Mutations in an antibody Fv modelled against zebrafish TBCC domain-containing protein 1

The target is TBCC domain-containing protein 1 (tbccd1) from Danio rerio, possibly a single domain of it: PPGSRLVLMSQVCKQTLAKDSEKLNDVNIKLHRCSEAFIYLLSPLWSVTLDKCRNSTLVLGPVRTSVHIQSCENVRVVCVAGRLTIGGSFNCTIHSLTPTRPLLLPGNASLTLGPFHTQYPTLEDHMASAGLAVVPNLWNQPLLFGV

The starting Fv, with its heavy chain (HC) and light chain (LC) each numbered sequentially, is: VH: QVQLVQSGAEVKKPGASVKVSCKASGYTFTRYAMNWMRQAPGQGLEWMGWISPIFGTETYADKFQGRVTFTLDTSISTAYMELSRLRSDDTAVYYCARDYGFTWEFDYWGQGTLVTVSS VL: DVVMTQSPLSLPVTLGQPASISCRSSQSLVHSDGNTYLHWYLQKPGQSPQLLIYKVSNRDSGVPDRFSGSGSGTDFTLKISRVEAEDVGVYYCMQGTYYPYTFGQGTKLEIK

Predicted starting complex, target first:
């Protein structure tokens, strides 16, 4: 069933990891302690959590529910997501298409938000699969939460 | 009938910049990353980095960080490599090569562009 | 950086005889995805490099079956069962598992 599986990608270092397999369709992804990595997950995903990653670039296929970026440093993320949440992160750049206001939790510094700027051949089909076809982009309307 | 055709040889003075082009044909340009390598005279191959035509992402080997820039013009299926602040040890043949599916198997290479840096 | 070490660096071979080239890496080339991104290229005189073998043992399209690759982890071998005149050139192993991607020094194959 959609959203029932978790795939953990831990300590991917100094590598490019590229996946576009249907086996990643509708899974939850956790990227943990990845560093100096380029990670391309080009499938429609259920959720994505980036935790304690540094000096890395992530390009994600459309994420149905949420992308959580927590405790990351010097990370670039490109995503289409239902929701976007960022906390405890330093010197990160996020280019997104998201129909909800990005939620900024405490502990962030030097964040750059920008509009989604990537295209790949199956992107439109993947956006439809994630329920994110023809949605407004609220990338520039962040909501601050917690003091 | 995949082809990568590079711009012609260049002679440059130390401190100048050079921009090498690589025009692709015979395949869907946006589905493949473009890699750049160089080979100094009588020496082996050295990877310089890559750029993705569609994702807007690139990486440079640490040795070249700050001196090299990769760009693309997808409307004419062309990749560019610009190397600045040239030194005599930058004299080399520069190659573009297509990467099949992020597997670093460079299945098609350009013919090479000799860049000579001399004072 | 991952250091790729080839041996021999010069390989004179009689036509029709086998040839073997060794490539060793300074660390395991097994990627986090389970693949081993060890590739072999041939650069014929005056030409660009061309792909021969990808991911240890897979021949690229159009490469004769007299070429074979094997190995795992840190030790890899390219074999030519019967050397032909068109096989002359410099052979490079290359790793694509860890940045920066690196090549071996090259093995120059010559007909004696």
């Amino acid at each position: 069933p959609p959203g029932s599986r978790l795939v953990l990608m831990s300590q991917v270092c100094k590598q490019t990891l590229a996946k576009d397999s249907e086996k990643l369709n509708d899974v939850n992804i956790k990227l943990h302690r990845c560093s100096e990595a380029f990670i391309y997950l080009l499938s429609p995903l259920w959720s994505v959590t980036l935790d304690k990653c540094r000096n890395s670039t992530l390009v994600l296929g459309p994420v149905r529910t949420s992308v959580h970026i927590q405790s990351c440093e010097n990370v670039r993320v490109v995503c289409v997501a239902g929701r976007l949440t960022i906390g405890g992160s330093f010197n990160c750049t996020i280019h997104s298409l998201t129909p909800t206001r990005p939620l900024l939790l405490p502990g962030n510094a030097s964040l750059t938000l920008g509009p989604f700027h990537t295209q790949y051949p199956t992107l439109e089909d993947h956006m439809a699969s994630a329920g994110l076809a023809v949605v407004p982009n609220l990338w520039n309307q962040p909501l601050l939460f917690g003091v | 009938q995949v082809q990568l055709v590079q711009s012609g040889a260049e002679v440059k003075k130390p401190g100048a910049s050079v921009k090498v082009s690589c025009k692709a044909s015979g395949y869907t340009f946006t589905r493949y990353a473009m890699n750049w390598m160089r080979q100094a005279p009588g020496q082996g191959l050295e990877w310089m980095g890559w750029i993705s035509p569609i994702f807007g992402t690139e990486t440079y080997a640490d040795k070249f960080q700050g001196r090299v820039t990769f760009t693309l013009d997808t409307s004419i299926s062309t990749a560019y490599m610009e190397l600045s602040r040239l030194r005599s040890d930058d004299t080399a043949v520069y190659y573009c090569a297509r990467d099949y599916g992020f597997t670093w198997e460079f299945d098609y290479w350009g013919q090479g562009t000799l860049v000579t840096v001399s004072s | 950086d991952v250091v790729m070490t080839q041996s021999p660096l010069s390989l004179p071979v009689t036509l029709g005889q086998p040839a073997s080239i060794s490539c060793r890496s300074s660390q395991s080339l097994v990627h986090s995805d389970g693949n081993t991104y060890l590739h072999w290229y041939l650069q014929k005189p005056g030409q660009s490099p061309q792909l021969l073998i990808y991911k240890v043992s897979n021949r690229d399209s159009g490469v004769p079956d007299r070429f074979s690759g094997s190995g795992s982890g840190t030790d890899f071998t390219l074999k030519i069962s019967r050397v032909e005149a068109e096989d002359v050139g410099v052979y490079y192993c290359m790793q694509g598992t860890y940045y920066p991607y690196t090549f071996g020094q090259g093995t120059k194959l010559e007909i004696k």

All structures and binding effects described here are computational predictions, and none comes from experimental measurement.

Design 1 introduces HC I54N, LC H31L and LC Y98N into the starting Fv, which serves as the first baseline. Judged by the prediction, the combination is a large loss for binding. In the baseline, HC I54 rests against target Y120 and LC Y98 against target Q15, while LC H31 lies on target Q15 and L17 and hydrogen bonds to the backbone of target T16. The variant cannot be placed reliably on the target, so its contacts are unknown. A leucine side chain cannot supply the histidine's hydrogen bond, and the asparagines offer less nonpolar surface, so any of the three mutations could contribute.

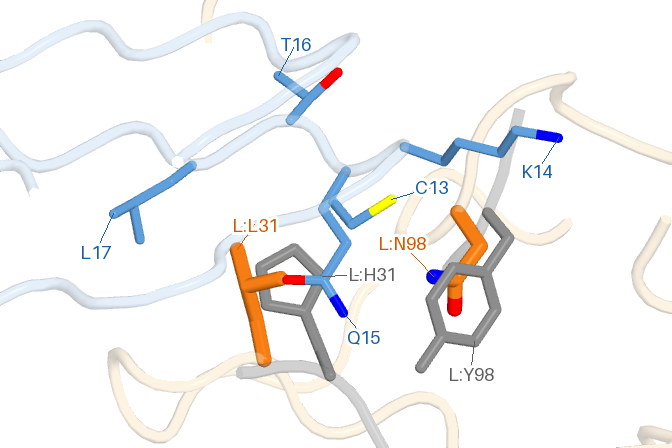
LC H31L and LC Y98N are shown with old side chains in gray, new ones in orange, and target C13, K14, Q15, T16 and L17 in blue. Only one of the repeated predictions is pictured each time, with dashes for its possible hydrogen bonds; only those that persist from model to model count as bonds in the text.

Design 2 combines HC F55Y with LC T97Y, LC Y98N and LC Y99T. Predicted affinity for this variant goes down sharply, and no dependable bound structure emerges. Baseline HC F55 occupies a largely hydrophobic patch formed by target Y40, L42, V59 and T118, where an added hydroxyl may be hard to bury. LC Y99 spans target K14, Q15, T16 and F38 and hydrogen bonds to T16, a reach that threonine probably cannot match. The design also removes the LC Y98 ring from target Q15 and adds bulk at LC T97, which only grazes the target. These effects cannot be separated, and the baseline stands.

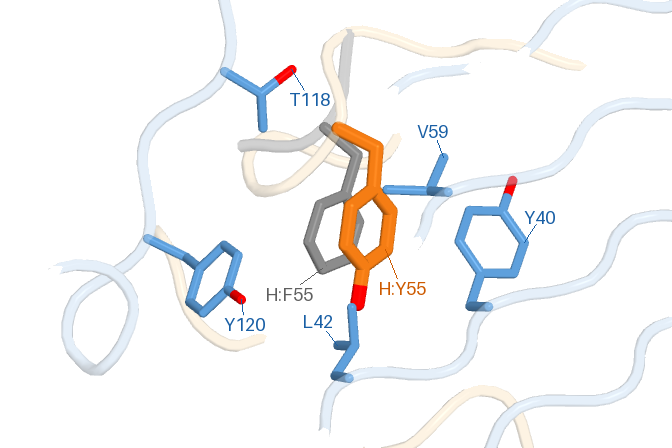
HC F55Y is shown with target Y40, L42, V59, T118 and Y120.

Design 3 carries HC R31Y, HC T59K, HC T103K and LC N35K. Compared with the baseline, these mutations produce tighter predicted binding. HC Y31 lies against target P121 as the arginine did, and HC K59 takes over the threonine's contact with target F38. Neither HC 103 nor LC 35 engages the target steadily before or after, and HC F102 loses its contact with target A18. The long aliphatic stem of lysine may suit the target F38 ring, but the contacts do not clearly explain the gain. All four mutations enter the baseline.

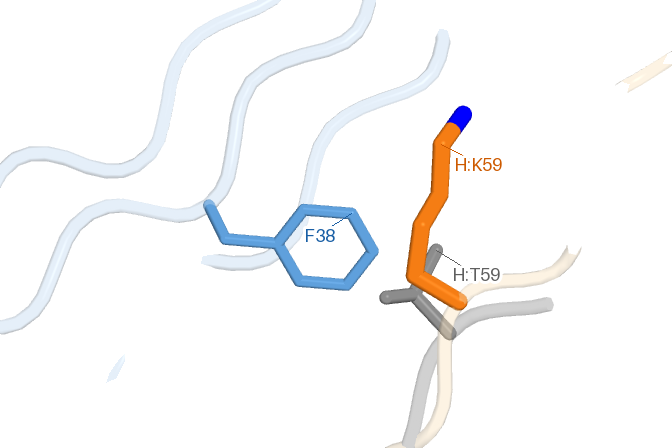
HC T59K is shown with target F38.

Design 4 pairs the reversion HC Y31R with HC E105Y. Modelled in complex with the target, the variant is seemingly no different as a binder. Arginine keeps the contact with target P121, and HC 105 has no steady target partner as either glutamate or tyrosine. The LC T97 backbone gains a hydrogen bond to target Q15 without evident net benefit. The baseline is retained.

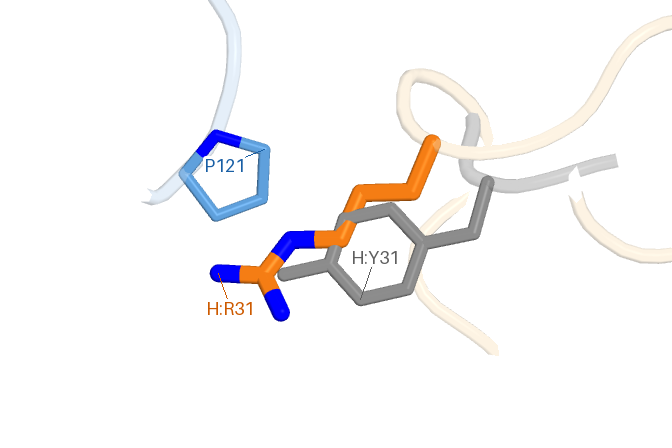
HC Y31R is shown with target P121.

Design 5 combines HC Y31R with HC I54Y. As far as the prediction goes, the pair is essentially neutral for binding. HC Y54 covers target Y120 and P121 just as the isoleucine does, which suggests that either bulky side chain can serve against these rings. HC R31 has no steady contact here, and target Q15 loses its packing with LC Y98 while gaining the hydrogen bond with the LC T97 backbone. Neither mutation is carried forward.

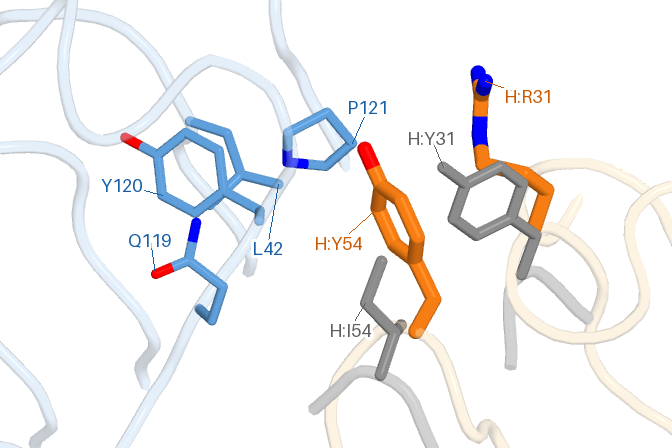
HC I54Y and HC Y31R are shown with target L42, Q119, Y120 and P121.

Design 6 combines HC Y31R with HC A33Y. On the computed evidence, this is probably a loss for binding. HC R31 only brushes target P121. HC A33 has no steady contact, whereas the tyrosine reaches target Y40 and hydrogen bonds to it. Around it, HC F102 gains target A18 and L42 and the LC T97 backbone bonds to target Q15, but HC I54 loses target Y120 and HC F55 loses target L42. The larger side chain may disturb CDR-H2 packing by more than the new contacts repay. The baseline is unchanged.

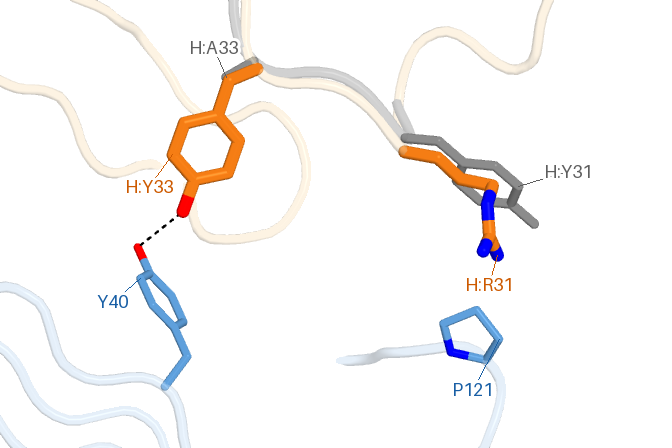
HC Y31R and HC A33Y are shown with target Y40 and P121.

Design 7 introduces HC T30S and LC Q27E. Predicted affinity stays about the same. Neither position touches the target consistently in either form, so the lost methyl group and the added charge presumably have little to act on. New contacts elsewhere, HC F102 with target A18 and LC D33 with target L17, bring no clear advantage, and the mutations are not kept.

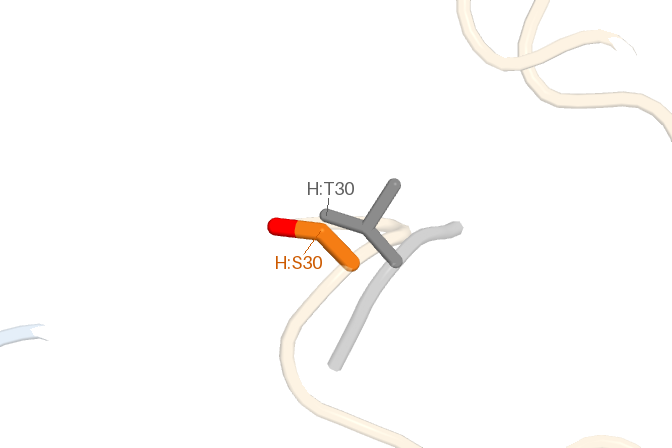
HC T30S is shown, with no target residue near enough to be drawn.

Design 8 carries HC Y31R, HC M34I and LC G34D. Relative to the baseline, the set produces slightly tighter predicted binding. HC R31 makes only a glancing contact with target P121, and neither HC 34 nor LC 34 has a steady target partner before or after. The LC T97 backbone bonds to target Q15, while HC I54 and LC Y98 lose their packing against target Y120 and Q15, respectively. The same hydrogen bond appears in designs 4 to 6 without a gain, so the contacts leave this small improvement unexplained. The design becomes the baseline, which returns HC 31 to its starting arginine.

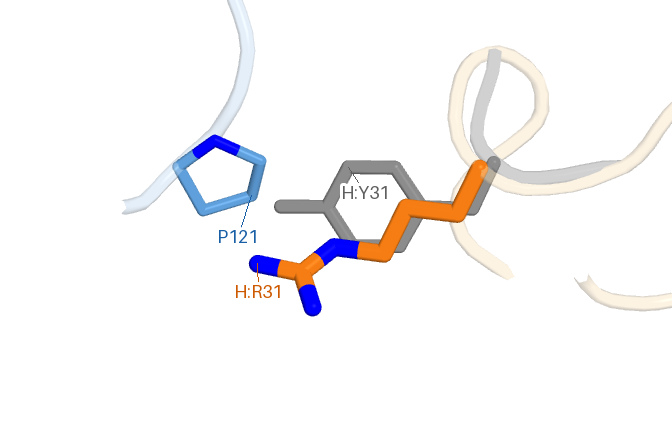
HC Y31R is shown beside target P121.

Design 9 combines HC G56D, HC D62Q and the reversion LC D34G. Evaluated against the target, the variant shows no appreciable change in predicted affinity. HC 56 exchanges a marginal contact with target R76 for an equally marginal one with target H117, and HC F55 extends onto target Y120. The framework position HC 62 and the loop position LC 34 remain without steady contacts. The baseline is kept.

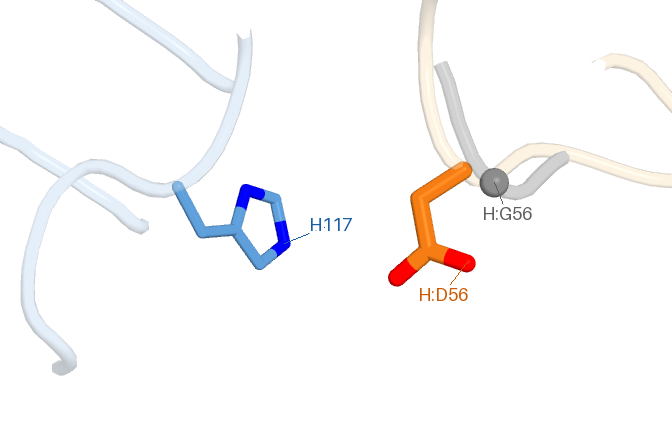
HC G56D is shown with target H117.

Design 10 introduces HC A33V and HC E58D. In the modelled complex, the variant appears to bind about as well as the baseline. Valine at HC 33, like alanine, makes no steady contact, and either acid at HC 58 only skims target F38. HC I54 and HC F55 gain packing against target Y120, and LC Y98 against target Q15, while HC W104 loses target T16. These shifts may be minor or may offset one another. Neither mutation is adopted.

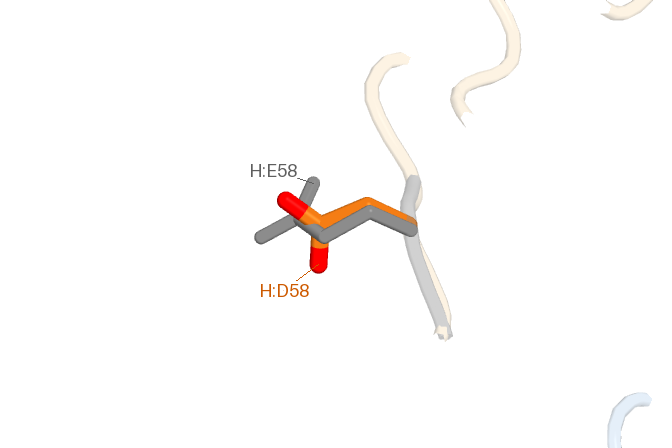
HC E58D is shown, with no target residue drawn.

Design 11 combines HC F102Y with the reversions HC I34M and LC D34G. Taken together, the mutations are predicted to be of little consequence for binding. Baseline HC F102 sits against target T16 and Y40, whereas the tyrosine contacts target A18 instead, so an aromatic ring may have more than one acceptable placement here. The two reverted positions have no steady contacts in either form. The baseline remains design 8.

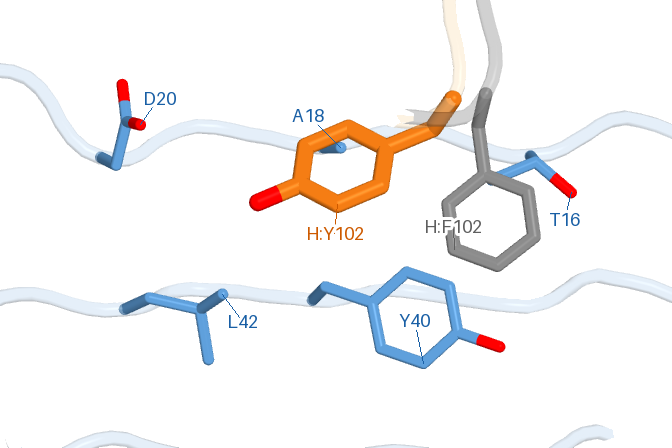
HC F102Y is shown with target T16, A18, D20, Y40 and L42.

Design 12 makes the single mutation HC G56D. Predicted affinity goes up slightly. Where glycine scarcely reaches target R76, the aspartate residue hydrogen bonds to it through its backbone, and HC F55 adds a contact with target Y120. An acid near an arginine is generally favorable, but the backbone bond suggests that loop positioning may matter too. In design 9, the same mutation gives neither this bond nor a net gain, so its small benefit seems to depend on the accompanying sequence. HC G56D joins the baseline.

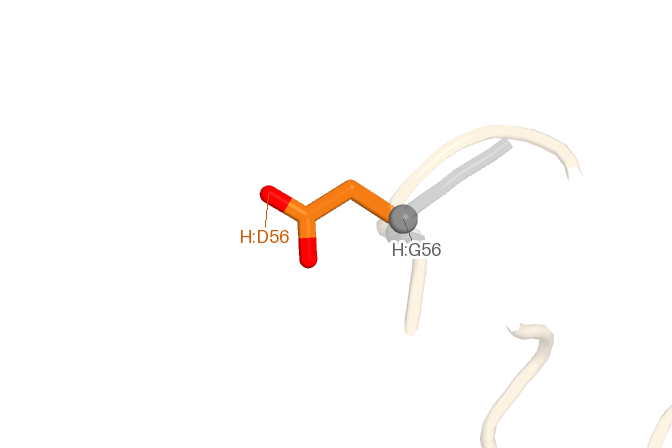
HC G56D is shown, with no target residue drawn.

Design 13 introduces LC T97N and LC Y101L. Against the baseline, the pair produces roughly equivalent predicted binding. LC N97 preserves the hydrogen bond to target Q15, as is plausible for a bond made by the backbone, and LC L101 gives up only a faint contact with target T16. Elsewhere, LC S32, LC D33 and LC Y99 gain packing against target V12, L17 and T16, respectively, while HC F55, HC W104 and LC Y99 lose target Y120, T16 and F38. The contacts seem merely redistributed, and the baseline stands.

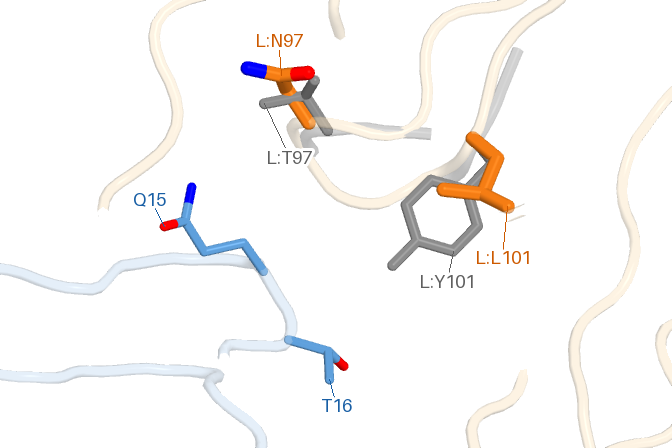
LC T97N and LC Y101L are shown with target Q15 and T16.

Design 14 pairs HC R31M with LC Y99E. Assessed against the target, the variant shows a large loss in predicted affinity. HC M31 retains the contact with target P121. LC E99 keeps the backbone-to-backbone hydrogen bond with target K14, but loses the tyrosine's packing against target K14, Q15 and F38 and its hydrogen bond to target T16. HC F55 also shifts from target L42 and Y120 toward R76 and V78, and HC T57 meets target F38. Replacing a well-packed ring with a shorter, charged side chain is the likelier cause, although LC Y99E is not tested alone. Both mutations are discarded.

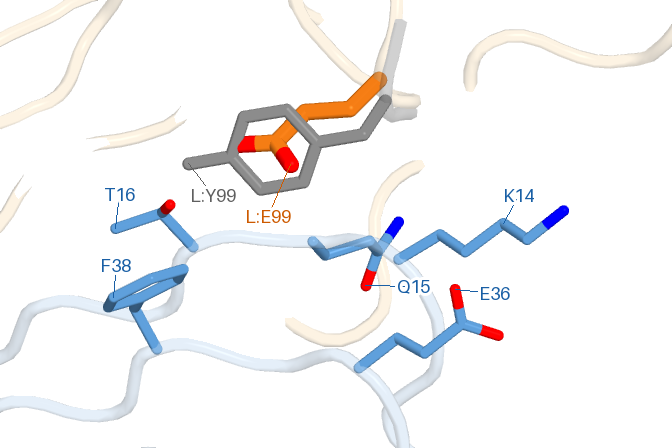
LC Y99E is shown with target K14, Q15, T16, E36 and F38.

The best design overall is design 12, which differs from the start by HC M34I, HC G56D, HC T59K, HC T103K, LC G34D and LC N35K. It is predicted to bind far better than the starting Fv, with moderate confidence in the modelled interface. Its sequence is: VH: QVQLVQSGAEVKKPGASVKVSCKASGYTFTRYAINWMRQAPGQGLEWMGWISPIFDTEKYADKFQGRVTFTLDTSISTAYMELSRLRSDDTAVYYCARDYGFKWEFDYWGQGTLVTVSS VL: DVVMTQSPLSLPVTLGQPASISCRSSQSLVHSDDKTYLHWYLQKPGQSPQLLIYKVSNRDSGVPDRFSGSGSGTDFTLKISRVEAEDVGVYYCMQGTYYPYTFGQGTKLEIK

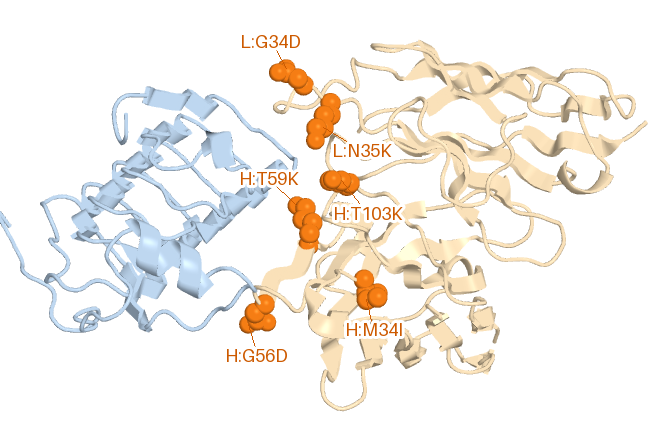
The whole final complex is shown with the target in pale blue, the binder in pale orange, and side chains that differ from the start as orange spheres.

For this target, the predictions favor aromatic packing bordered by hydrogen bonds. On the heavy chain, HC F55 covers the patch of target Y40, L42, V59, T118 and Y120, and HC W50 and HC K59 meet target F38. The rings of HC F102 and HC W104 lie on target T16, the former also on target Y40, to which HC T57 hydrogen bonds. Aspartate is slightly preferred to glycine at HC 56, near target R76, and is the only gain traced to one mutation. On the light chain, the target stretch from K14 to L17 is held by a tyrosine at LC 99, the hydrogen-bonding residues LC H31 and LC S32, and the backbone of LC 97.

Within the combinations examined, the predictions tolerate arginine or tyrosine at HC 31, isoleucine or tyrosine at HC 54, and phenylalanine or tyrosine at HC 102, and they probably favor a small residue at HC 33. They most strongly disfavor the combinations that replace LC Y99 with a smaller polar or acidic residue, or that remove LC H31 together with the packing side chains at HC 54 and LC 98.